The target was an HPr family phosphocarrier protein from an unclassified Butyrivibrio.

Target sequence: MKIIDYVITDPEGVHALPAGGLVKLAQSFSSTITAKGNGQETDVKHVFGLVGLGVKCGQTLSITFAGEDEDQAADALYRYLKDNL

Starting nanobody, numbered sequentially rather than by an antibody scheme: ELQLVESGGGLVQAGGSLTVSCAASGRTSSIPVEGWSRQAPGKERELVAGINNNGSTVYADSVKGRFTISRDNAKNTLYLQMNSLKPEDTAMYYCAAVLRRRRGGGWVLGDPYWGQGTQVTVSG

Every structure and binding outcome described here was predicted by computation, and none was measured.

The first mutant, G50D in the binder's CDR2, was predicted to bind more weakly than the starting design. G50 had only grazed target F48, and with aspartate there the binder could not be placed reliably on the target. A charged side chain probably fitted poorly so near a hydrophobic ring. The starting design remained the reference, the best design so far.

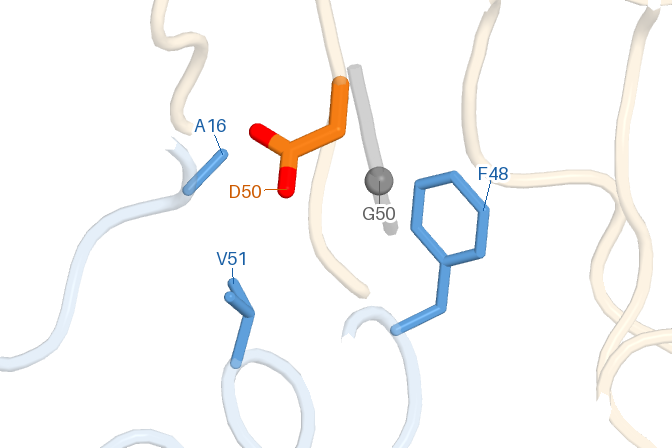
G50D beside target A16, F48 and V51, with the old side chain in gray, the new one in orange and target residues in blue. Throughout, dashed lines are the polar contacts of just the one model drawn; the text follows the consensus of the predictions, so the two can differ.

A96Y, in CDR3, was computed to be unfavorable and was dropped. The small alanine had rested against F48 on a target helix, whereas the tyrosine mutant gave no dependable model of the complex. The likely cause was a lack of room for another aromatic ring.

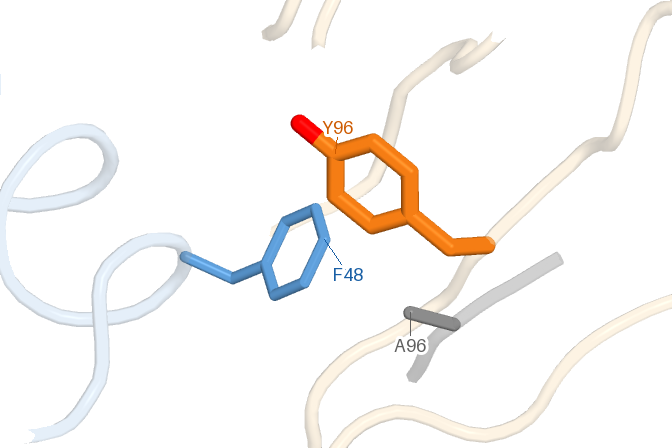
A96Y in the binder, shown with target F48.

With V58I in CDR2, predicted binding was essentially unchanged, so valine stayed. The side chain kept its contact with target V51 and exchanged target H15 for A16. Binder W107 and L109 gained backbone hydrogen bonds to target E41 and T42, respectively, and the packing of L109 shifted from target T42 to G52. The salt bridge from binder E44 to target K24 was lost, so gains and losses may have cancelled.

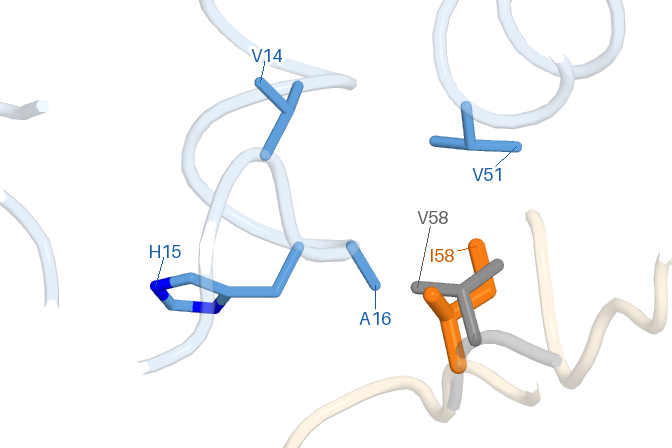
V58I with target V14, H15, A16 and V51.

The modelled interface improved with G106I in CDR3. Glycine had made no lasting contact, but isoleucine lay against target K36, G39, Q40 and E41. Its binder neighbor W107 also gained backbone-to-backbone hydrogen bonds with target G39 and E41 and packed against Q40. The added nonpolar surface and a less flexible backbone plausibly helped CDR3 settle along this target strand. This mutant became the reference.

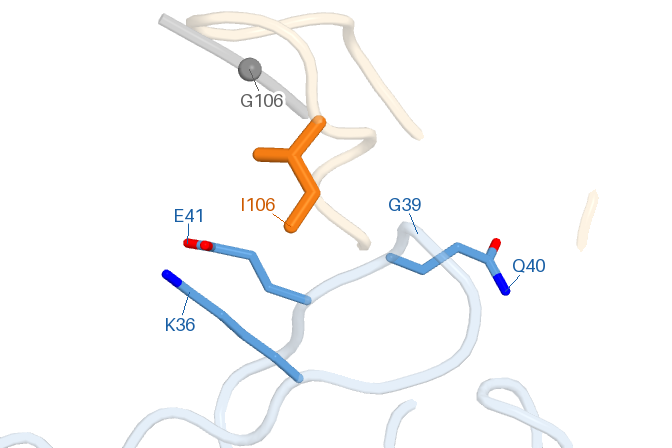
G106I with target K36, G39, Q40 and E41, the old binder superimposed on the new pose.

A96P was far inferior by the score and was not kept. Where alanine had touched target F48, proline left the complex without a trustworthy binding mode. Proline restricts the backbone and has no amide hydrogen, so it may have distorted the base of CDR3. Together with A96Y, this suggested that the position needed both a small side chain and an ordinary backbone.

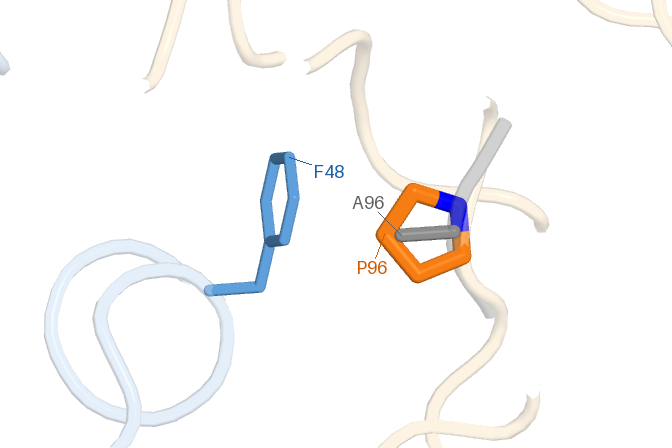
A96P in the binder next to target F48.

The substitution V58W was expected to hurt binding, and the reference stood. In that reference, valine touched both A16 and V51 of the target, while tryptophan retained only V51. Since isoleucine had been tolerated, this site seemed to accept a little extra bulk but not a broad, rigid ring.

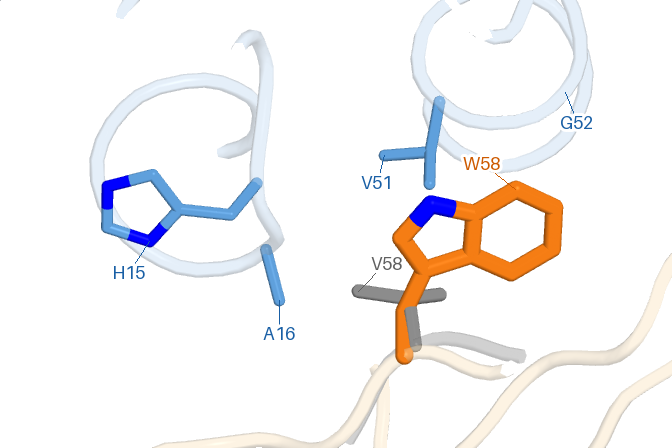
V58W among target H15, A16, V51 and G52.

L109S, in CDR3, was predicted to bind much more weakly and was discarded. Leucine had paired its backbone with that of target E41 while its side chain covered target T42, G49 and G52. The serine mutant had no well-defined placement. Glycines leave a helix surface open to close packing, and serine was probably too short to reach across it.

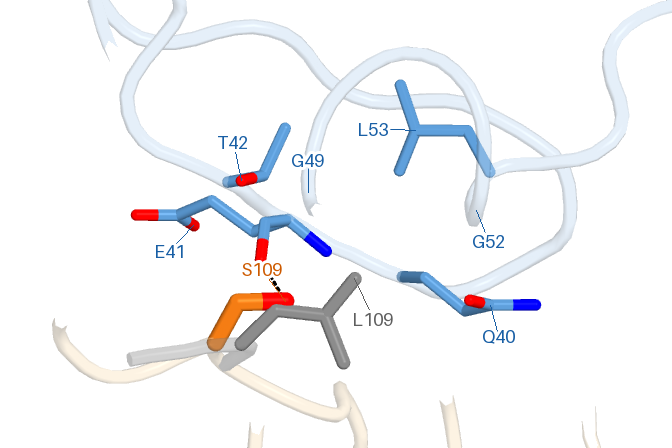
L109S with target Q40, E41, T42, G49, G52 and L53.

With L109T, the modelled interface deteriorated sharply, so leucine was again retained. No reliable complex emerged to show what became of its contacts with target E41, T42, G49 and G52. Threonine has one more methyl group than serine but branches next to the backbone, and presumably it also lacked the necessary reach.

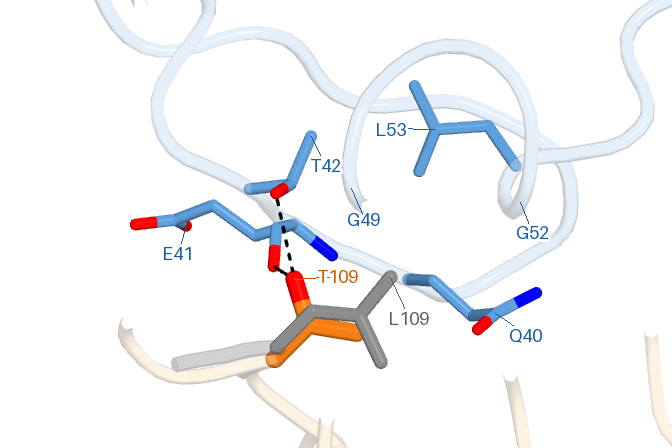
L109T with target Q40, E41, T42, G49, G52 and L53.

P32A, in CDR1, was computed to be favorable. Proline had no persistent contact with the target, and alanine merely brushed target Q40, too little to explain the gain. Releasing the proline's backbone constraint may have let the loop sit more comfortably. P32A joined G106I in the reference.

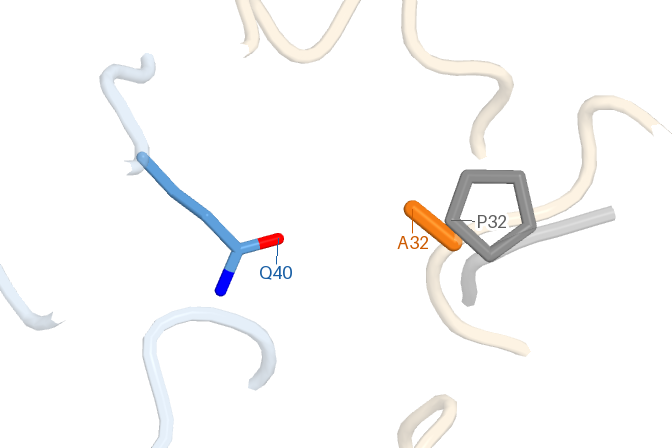
P32A in the binder, shown with target Q40.

Y59F, in CDR2, left predicted binding about level and was not adopted. Both rings made only glancing contact with target A16. The tyrosine hydroxyl, the sole difference between them, apparently contributed little at this edge of the interface.

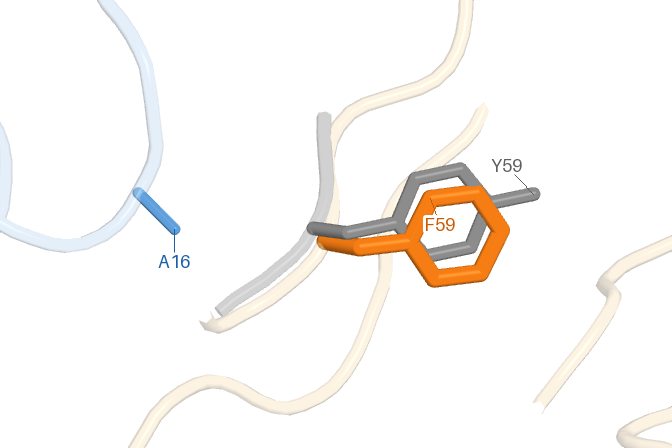
Y59F in the binder beside target A16.

The CDR3 double mutant V98Q+W107N was inferior by the score, and neither substitution was kept. V98 had packed against target F48, whereas glutamine instead formed a hydrogen bond to the backbone of target G49. N107 preserved tryptophan's backbone pairing with target G39 and E41 and its contact with Q40. Lost hydrophobic packing on F48 was a plausible cause, but the substitutions were not tested separately.

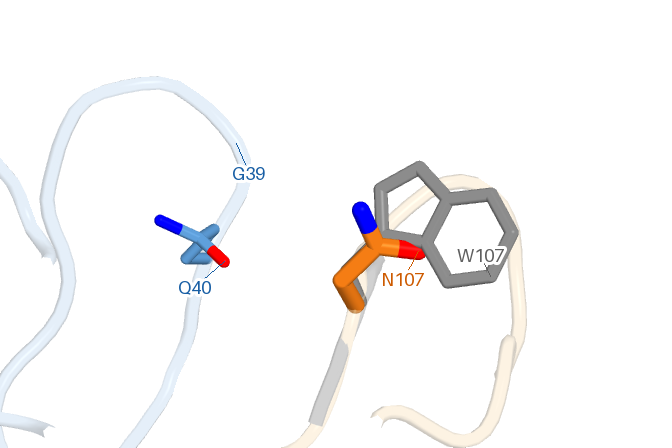
The W107N substitution of the double mutant, with target G39 and Q40.

L109H was computed to be roughly neutral, and the reference kept leucine. Histidine maintained the backbone pairing with target E41 and the packing on T42 and G49, while adding packing on E41 and hydrogen bonds to Q40 and T42. Elsewhere, binder D111 came near the like-charged target D43. Set against serine and threonine, this suggested that side-chain size mattered more at position 109 than strict hydrophobicity.

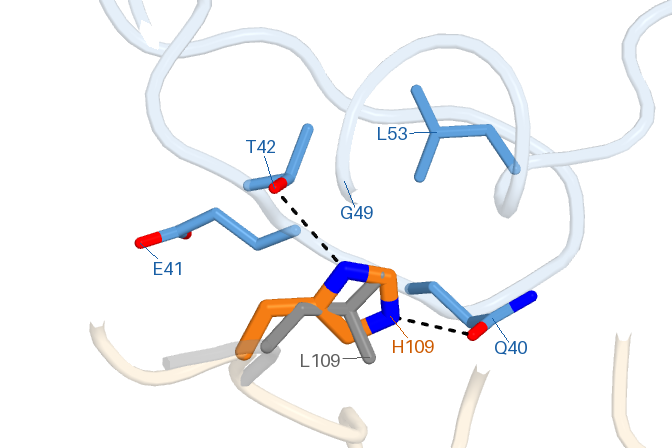
L109H with target Q40, E41, T42, G49 and L53.

The N53R mutant, altered in CDR2, was predicted to bind more tightly. Neither asparagine nor arginine held a consistent contact with the target, so the contacts did not explain the result. N53R was carried forward with P32A and G106I.

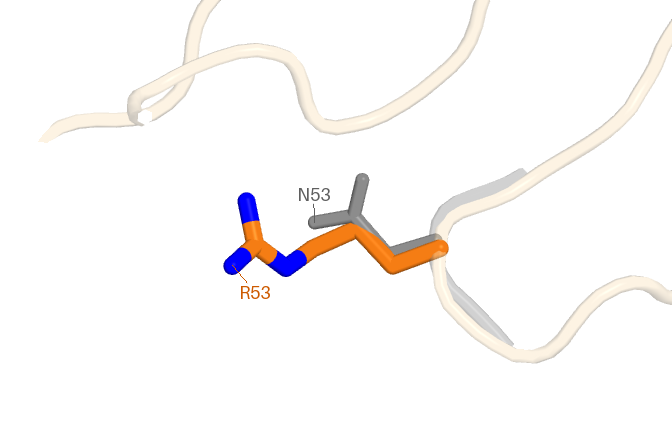
N53R in the binder, with no target residue near enough to be drawn.

V58I, tried again on this newer reference, made no appreciable difference to predicted binding. Valine and isoleucine each packed against target V51 alone, so the extra carbon appeared to add nothing useful. Valine remained.

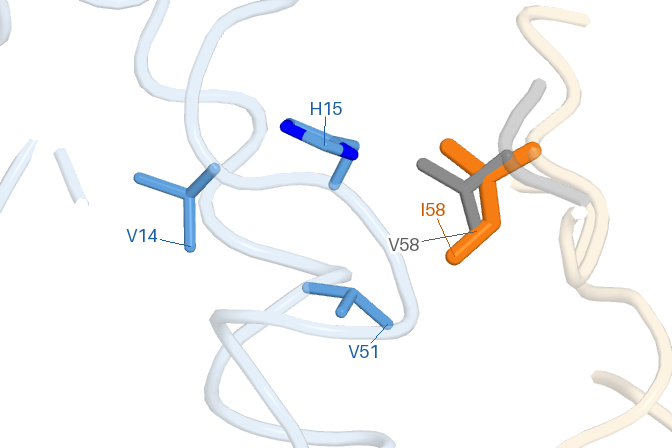
V58I with target V14, H15 and V51.

N52L+S56D, in CDR2, was superior by the score. N52 had only skimmed target G52 and G54, whereas leucine packed against G52. S56 had been in marginal contact with target K56, and aspartate formed a salt bridge with it. Binder V33 also gained packing on target F48, as did binder L109 on target G52. Nonpolar cover for the helix and a complementary charge could both have helped, though neither was isolated. Both substitutions entered the reference.

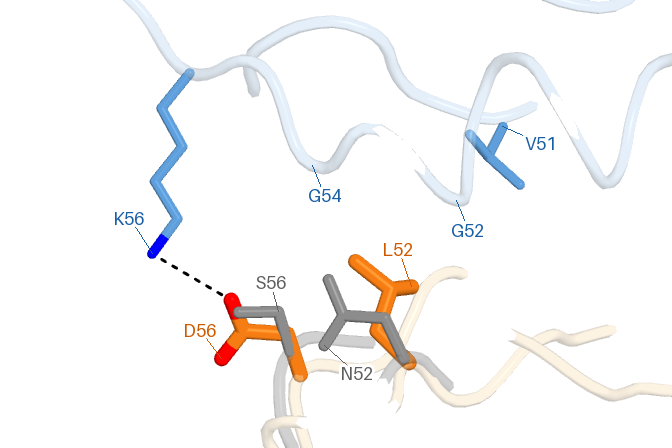
N52L+S56D with target V51, G52, G54 and K56.

The CDR3 pair W107E+D111S was expected to hurt binding and was set aside. E107 kept the backbone hydrogen bonds with target G39 and E41 but lost tryptophan's packing on Q40. S111 removed a negative charge near target D43 and only lightly touched target H46. Binder L109 traded packing on target T42 for a backbone hydrogen bond to it. Lost packing, or a new acid near target E41, may have outweighed any relief of repulsion, but the cost could not be assigned to either substitution.

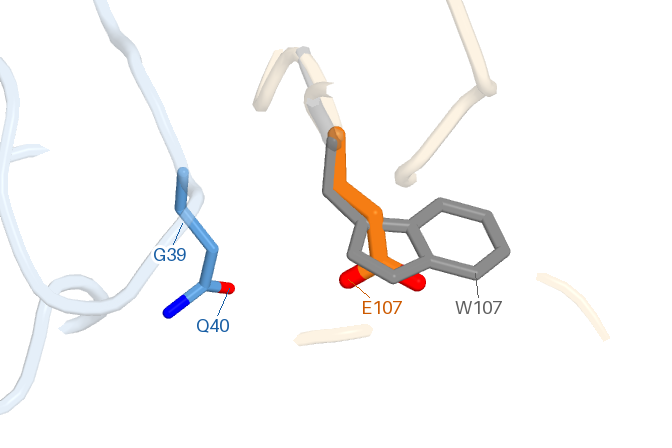
The W107E substitution of the double mutant, with target G39 and Q40.

The best design overall was P32A+N52L+N53R+S56D+G106I. It was predicted to bind far more tightly than the starting nanobody, and its interface was modelled with confidence.

Its sequence: ELQLVESGGGLVQAGGSLTVSCAASGRTSSIAVEGWSRQAPGKERELVAGILRNGDTVYADSVKGRFTISRDNAKNTLYLQMNSLKPEDTAMYYCAAVLRRRRGGIWVLGDPYWGQGTQVTVSG

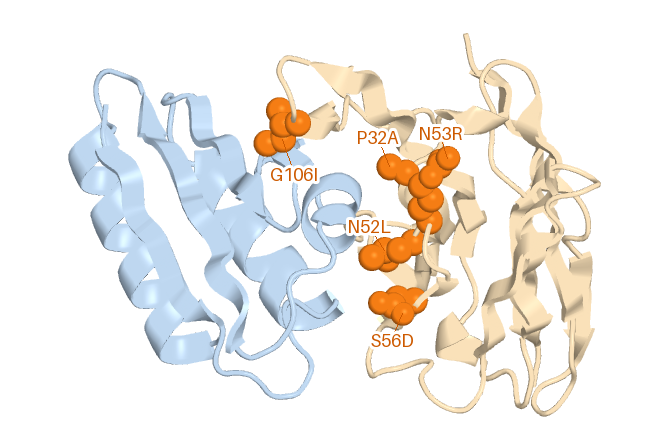
The whole final complex, with the target in pale blue, the binder in pale orange and side chains that differ from the start as orange spheres.

Taken together, the predictions favored a binder that covered the target's helical patch with nonpolar side chains. Binder V33, L47, A96, V98 and W114 surrounded target F48, valine or isoleucine at binder position 58 met target V51, and binder L52 lay on target G52. They also favored a CDR3 running along target G39 to T42, with backbone pairing from binder positions 107 and 109 and packing from I106, W107 and V108. Position 109 needed a side chain with the reach of leucine or histidine. Around the rim, binder E44, D56 and K64 supplied opposite charges for target K24, K56 and E12, respectively. Binder A32 and R53 were preferred for reasons the contacts did not reveal.

The binder changes to avoid, by these predictions, were aspartate at 50, tyrosine or proline at 96, tryptophan at 58, and short polar side chains at 109. Polar replacements for W107 were also disfavored, although they were seen only in combination with V98Q or D111S.